The target is thioredoxin domain-containing protein 17: MARYEEVSVSGFEEFHRAVEQHNGKTIFAYFTGSKDAGGKSWCPDCVQAEPVVREGLKHISEGCVFIYCQVGEKPYWKDPNNDFRKNLKVTAVPTLLKYGTPQKLVESECLQANLVEMLFSED

The starting binder is a nanobody: EVQLVESGGGVVQPGGSLRLSCVASRIIIKDAVMAWYRQTPGNQRDWLATIFPNRKNLYADSVKGRFTVSRDNAKNTVYLQMNSLRPEDTALYYCRDFLRGYWGQGTLVTVSS

Structure prediction before any mutation:
Amino acid sequence: MARYEEVSVSGFEEFHRAVEQHNGKTIFAYFTGSKDAGGKSWCPDCVQAEPVVREGLKHISEGCVFIYCQVGEKPYWKDPNNDFRKNLKVTAVPTLLKYGTPQKLVESECLQANLVEMLFSED
Amino acid sequence: EVQLVESGGGVVQPGGSLRLSCVASRIIIKDAVMAWYRQTPGNQRDWLATIFPNRKNLYADSVKGRFTVSRDNAKNTVYLQMNSLRPEDTALYYCRDFLRGYWGQGTLVTVSS
Repeated sequence: MARYEEVSVSGFEEFHRAVEQHNGKTIFAYFTGSKDAGGKSWCPDCVQAEPVVREGLKHISEGCVFIYCQVGEKPYWKDPNNDFRKNLKVTAVPTLLKYGTPQKLVESECLQANLVEMLFSED
Repeated sequence: EVQLVESGGGVVQPGGSLRLSCVASRIIIKDAVMAWYRQTPGNQRDWLATIFPNRKNLYADSVKGRFTVSRDNAKNTVYLQMNSLRPEDTALYYCRDFLRGYWGQGTLVTVSS
């Protein structure tokens, strides 16, 4: 397996700091509904997609960064003015994207193993 | 093509202040997410601050309290106010359009006694 760095963040501020701290590296980000103290997510589609995304990580290139980002609680996520929607143009969960490029998978696309593999692969 | 031009760099004594400017063309900074970085020779560019159109700005811990980012929408310009400068702040300073990824050419700041 390729060696990659995984960073777990919660909320927009932590996400922004993480991408800036890894500036210059290839960054993939998974945006998911936040989990409560017991590990339960408010986003069933995100839970369903996560194992598919995790399996796809086996195809990630050496030296990449994978950011696992919990977007916040459901009321915050549904606010059309939340920081992810306004400042990153991330408007759906789950979303898996290659940061700084137009390459992304949204919602049910994150369930398709071939698309996830393609996203993690080299150009 | 977006162009970003940094200026305002120079030589300043420790404890001094300097204000950098980043003039943008072919984008409207009023709605843009803009960021400042610095680079010393042989090192990667370090993030310093980000100014957002619609939330509070963010700062790296190394400059929080000393640096302030601001904008003048009428001049399409972003500023970095640097106070209490230290020799370790000596670097080439860049602005960047966060979402589009464009960089300026940089402006040199030298802090020495």

Numbering is sequential along each chain, not an antibody scheme. All structures and binding outcomes here are computed, and none has been measured.

The site is mostly helical, combining the target's F12, E13, H16 and E20 with its D83 to L88 stretch. The binder meets it with CDR2, F98 of CDR3, V33 of CDR1 and framework residues Y37 and W47. Each step modifies the template, the best design so far.

## Step 1: P53I, N54S, R100E

In CDR2, P53 grazes target N87, while N54 hydrogen-bonds to it and rests against target K86. CDR3's R100 has no steady partner. Once these replacements are adopted, the binder is predicted to bind more loosely, so the template stays. No reliable pose emerges to show why.

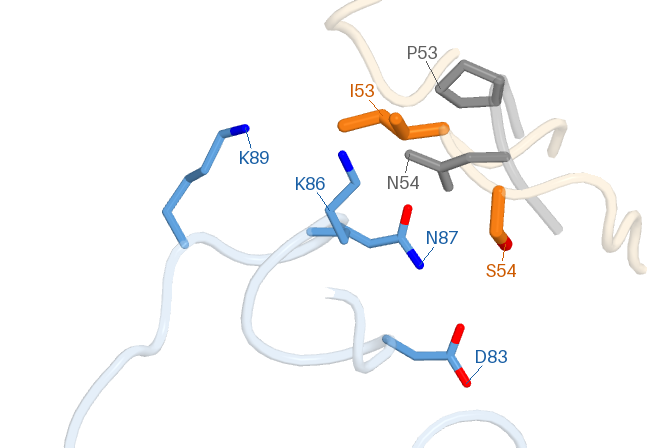
N54S and P53I near target K86 and N87, with old side chains gray, new ones orange and target residues blue. These views use one predicted model apiece and draw its polar contacts as dashes; only those that persist from model to model count as bonds in the text.

## Step 2: R55Y, F98W, R100L

CDR2's R55 touches target F12 and forms a salt bridge with D83. F98 lies against the target's H16, E20, L88 and Y99, and R100 is free. Carrying these replacements, the binder is expected to bind better, and it becomes the template.

Y55 lies against both of arginine's partners, while W98 adds hydrogen bonds to target E20 and Y99. L100 finds no partner, and binder K56 now pairs with target E13. Tryptophan plausibly suits this partly polar patch by combining a broad ring with a hydrogen-bond donor, though its contribution is not isolated.

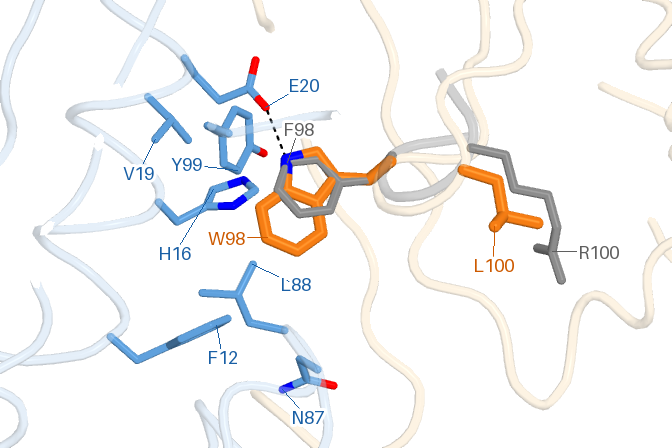
F98W and R100L, with target H16, E20, L88 and Y99.

## Step 3: Y55L, R96Y, L99H

Y55 covers target F12 and D83. In CDR3, R96 brushes target N23 and L99 touches target K89. For predicted binding, the combination is strongly detrimental and is dropped. The complex cannot be placed reliably, so losing the ring at 55 is only one suspect.

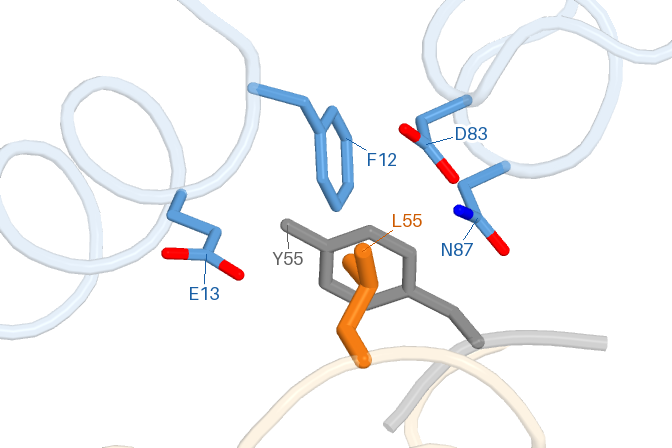
Y55L beside target F12 and D83.

## Step 4: P53I

The proline makes only glancing contact with target N87. The modelled interface after P53I is plausibly more stable, and this variant becomes the template.

I53 sits against target K86 and N87 and makes a backbone hydrogen bond to N87. Nearby, binder N54 gains hydrogen bonds to target N81 and N87, and Y55 gains one to target E13. Removing proline frees a backbone NH and probably lets the loop settle. Step 1's loss thus likely came from the accompanying replacements or the earlier template.

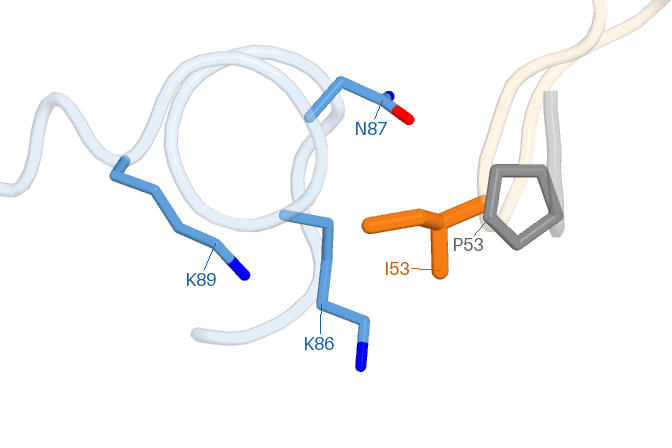
P53I beside target K86 and N87.

## Step 5: I29V, N54K, L58R

CDR1's I29 has no steady contact, N54 engages target N81, K86 and N87, and CDR2's L58 touches target E13 and H16. Predicted binding after these replacements is much weaker, and the template stands.

K54 keeps K86 contact and a backbone bond to N87, and R58 forms salt bridges with target E13 and E20. However, binder Y37 and W98 both lose their hydrogen bonds to E20, which may cost more than the new charge pairs return.

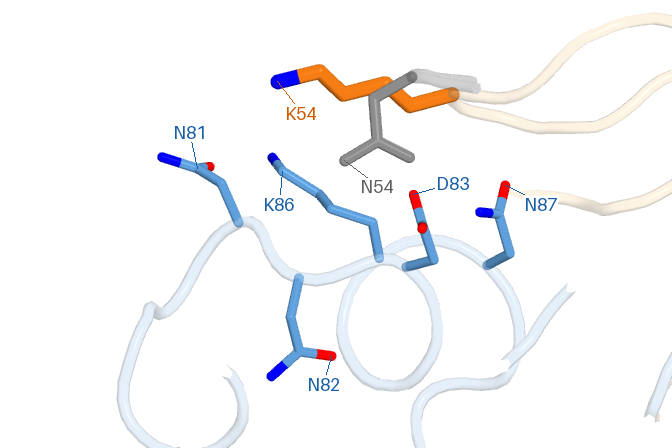
N54K among target N81, K86 and N87.

## Step 6: L58R

Here only the leucine against target E13 and H16 changes. In the L58R variant, the computed bond with the target is about as strong as in the template, which is kept.

R58 pairs with target E20 but approaches the positive target R17, and binder T50 loses its hydrogen bond to target H16. Gains and losses apparently cancel.

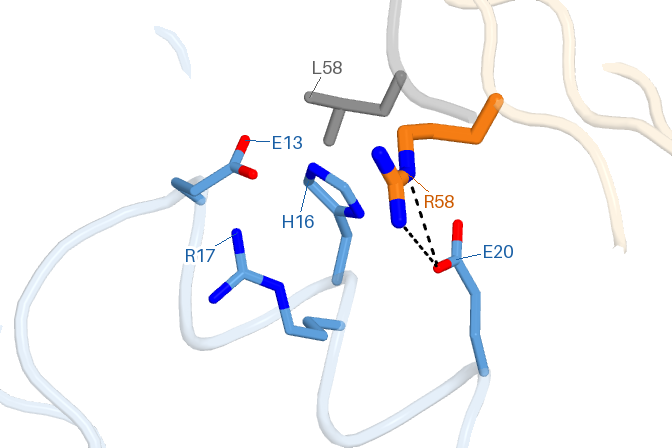
L58R among target E13, H16, R17 and E20.

## Step 7: F52I

CDR2's F52 spans target F12, H16 and N87. With F52I adopted, the binder is predicted to bind more loosely, so phenylalanine stays.

I52 no longer reaches H16, and binder N54 loses its hydrogen bonds to target N81 and N87 and its contact with K86. Branching so near the backbone may disturb the loop.

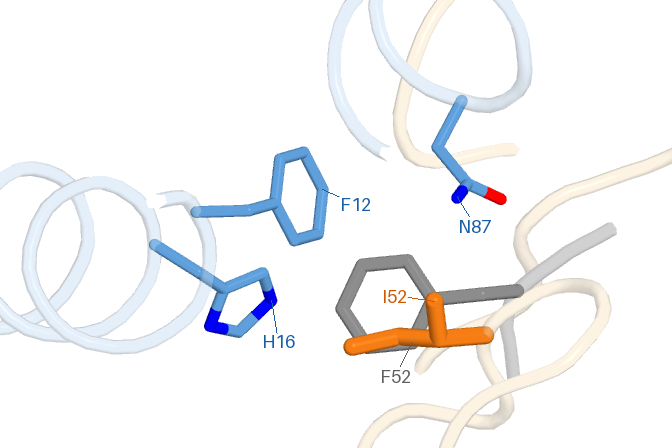
F52I with target F12, H16 and N87.

## Step 8: N54D, Y55H, Y59M

N54 engages target N81, K86 and N87, Y55 meets target F12, E13 and D83, and CDR2's Y59 skims target R17. Carrying these three, the binder is expected to bind worse, and they are discarded.

D54 forms a salt bridge with K86 but sits near the like-charged D83. Neither H55 nor M59 holds a steady contact. Repulsion and the lost tyrosine contacts could both contribute.

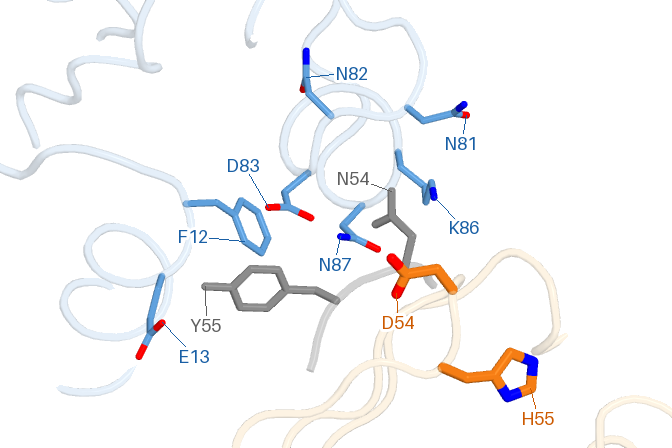
N54D and Y55H near target F12, E13, D83 and K86.

## Step 9: N54E, Y55N, W98M

Alongside the same two CDR2 residues, this step replaces W98, which touches target H16 and L88 and hydrogen-bonds to target E20 and Y99. For modelled binding, the set is severely detrimental and is not kept. There is no dependable pose, but methionine cannot supply the indole's hydrogen-bond donor.

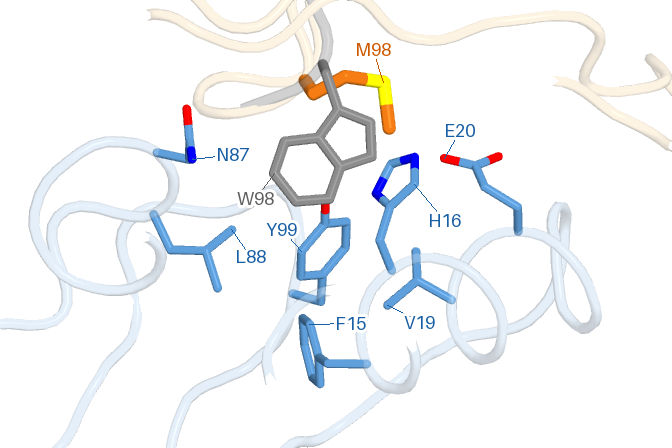
W98M with target H16, E20, L88 and Y99.

## Step 10: F52L

The ring spanning target F12, H16 and N87 now becomes leucine. The predicted interface is plausibly as stable as before, and the template is unchanged.

Like isoleucine, L52 keeps F12 and N87 and loses H16, so that lost contact alone cannot explain step 7. Leucine spares N54's bonds, suggesting that shape matters more here than aromaticity.

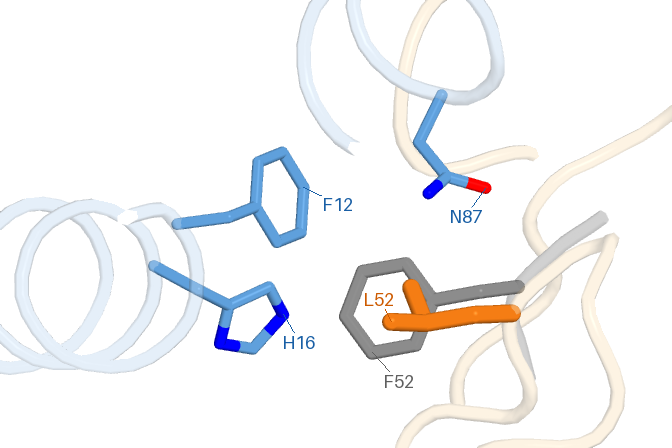
F52L with target F12, H16 and N87.

## Step 11: K56H

CDR2's K56 forms a salt bridge with target E13. Computed binding after K56H is about the same, and lysine stays. H56 hardly reaches E13, so this salt bridge seems to contribute little.

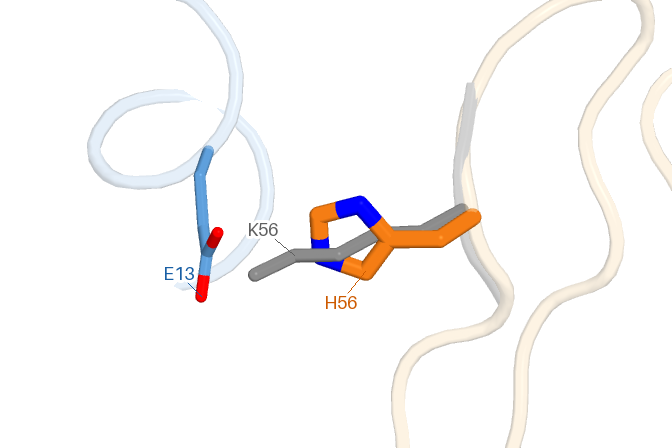
K56H beside target E13.

## Step 12: F52D, N54R, L99F

F52 covers target F12, H16 and N87, N54 engages target N81, K86 and N87, and L99 leans on target L88 and K89. In this variant, the predicted bond is far weaker than in the template, which remains. No credible pose is found, though a carboxylate against F12 would plausibly be costly.

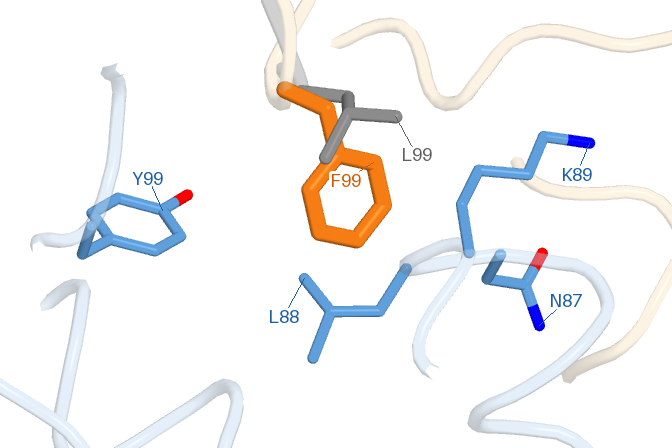
L99F, laid onto the earlier design's pose, near target L88 and K89.

## Step 13: N54K, K56P, L58R

N54 again starts against target N81, K86 and N87, K56 pairs with target E13, and L58 touches target E13 and H16. Once these replacements are adopted, the binder is predicted to bind more tightly, and this becomes the template.

K54 keeps K86 contact and a backbone bond to N87. P56 has no steady partner, while R58 takes over the E13 salt bridge, and the binder's hydrogen bonds to target E20 survive. Step 5 differs only in having I29V and lacking K56P. Proline may shape the loop favorably, or I29V may have been harmful; neither is tested alone.

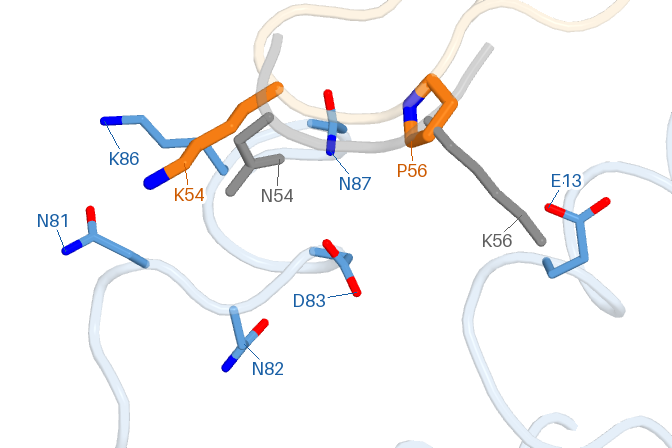
N54K and K56P with target E13, K86 and N87.

## Step 14: Y55D, R58Q, L99H

Y55 meets target F12, E13 and D83, R58 pairs with target E13, and L99 contacts target L88 and the backbone of G100. Carrying these replacements, the binder is expected to bind much worse, so they are dropped. The pose is unresolved, but adding an acid and removing a base near two target carboxylates looks unfavorable.

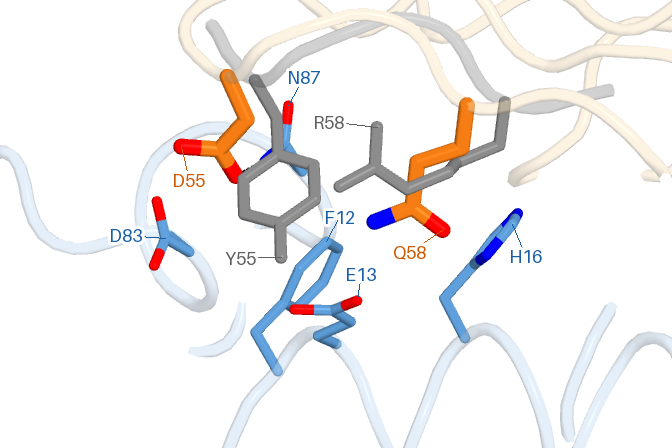
Y55D and R58Q near target F12, E13 and D83.

## Step 15: F52Y, Y55Q, L100I

F52 and Y55 both touch target F12, and L100 now rests against target P102. For predicted binding, this trio is strongly detrimental, and the template holds. Without a trustworthy pose, the added hydroxyl at 52 cannot be separated from the other changes.

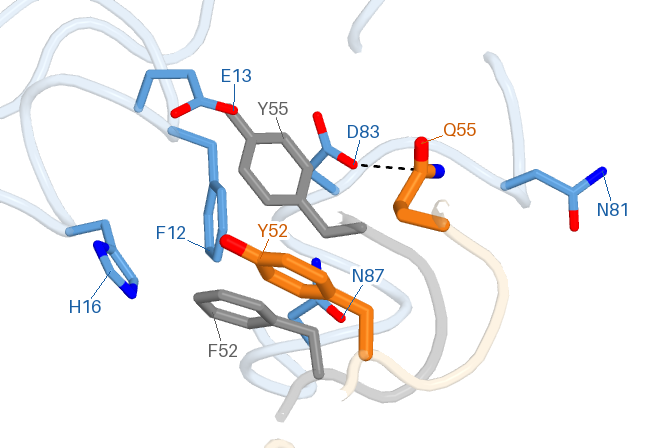
Y55Q and F52Y around target F12, H16 and D83.

## Step 16: I53W, Y55N, L100I

I53 contacts target N87, Y55 covers target F12, E13 and D83, and L100 touches target P102. The modelled interface is plausibly far less stable, and the variant is set aside. No firm pose emerges, but tryptophan might crowd N87, and asparagine offers F12 little surface.

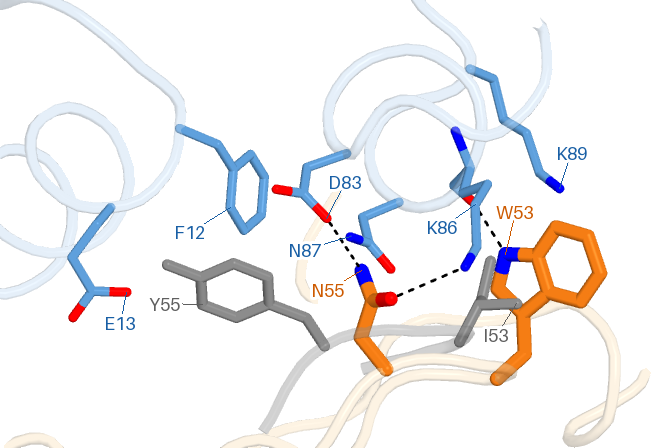
Y55N and I53W near target F12, D83 and N87.

## Step 17: I53Y, Y55R, L100F

The same three residues change, starting from the same contacts. Predicted binding is much weaker, leaving the template in place. Arginine at 55 paired with target D83 in the starting design, but combined with two new rings it gives no interpretable pose.

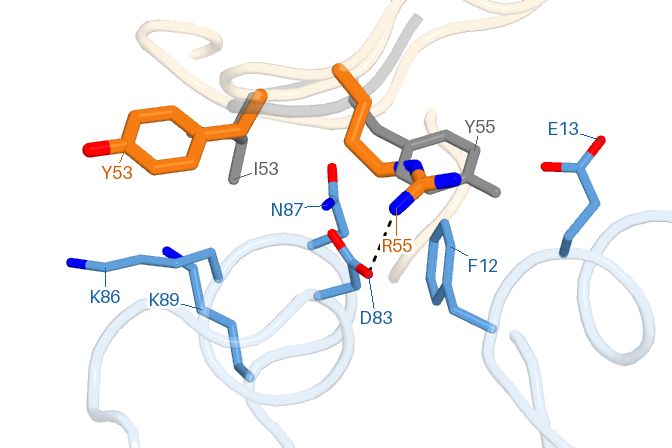
Y55R and I53Y near target F12, D83 and N87.

## Step 18: D31V, V33I, Y55S

In CDR1, D31 makes a backbone hydrogen bond to target K89 and V33 touches target N87, while Y55 covers target F12, E13 and D83. In this variant, the computed bond is far weaker than in the template, which is retained. The pose is uncertain, though serine is probably too short to span tyrosine's partners.

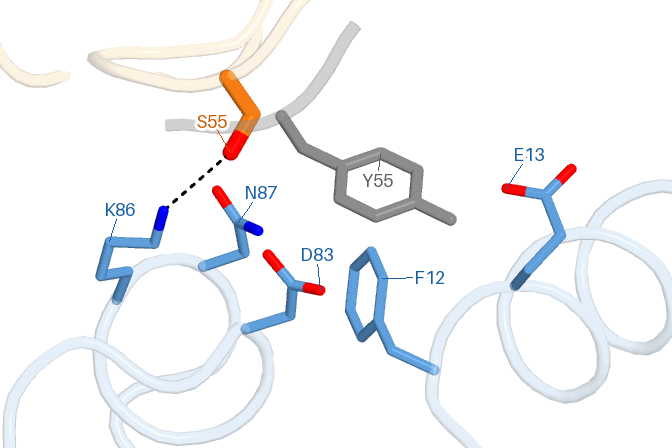
Y55S with target F12, E13 and D83.

## What the target wants

The best design comes from step 13 and is predicted to bind far better than the start, with a confidently modelled interface: EVQLVESGGGVVQPGGSLRLSCVASRIIIKDAVMAWYRQTPGNQRDWLATIFIKYPNRYADSVKGRFTVSRDNAKNTVYLQMNSLRPEDTALYYCRDWLLGYWGQGTLVTVSS

It carries P53I, N54K, R55Y, K56P, L58R, F98W and R100L.

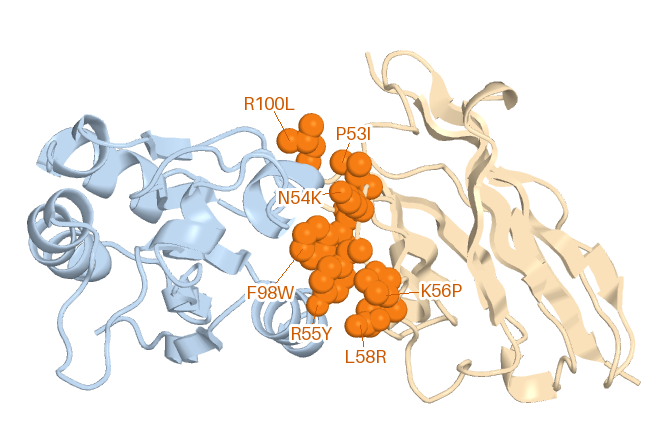
The final complex, with the target pale blue, the binder pale orange and side chains that differ from the start as orange spheres.

The predictions favor two aromatic residues that also donate hydrogen bonds: W98 against the target's F15, H16, V19, E20, L88 and Y99, and Y55 across its F12, E13 and D83. Every variant giving up either fares worse, though always with other replacements present.

Binder position 52 favors phenylalanine or leucine over isoleucine. Isoleucine in place of proline at 53, beside target N87, is the only gain isolated to one replacement. R58 pairs with target E13, but its predicted benefit appears only together with K54 and P56.

The predictions also favor preserving the hydrogen bonds from binder Y37 and W98 to target E20. Less firmly, they argue against acids at binder positions 52, 54 and 55 and large rings at 53. A new salt bridge is not enough to improve predicted binding when it displaces existing contacts.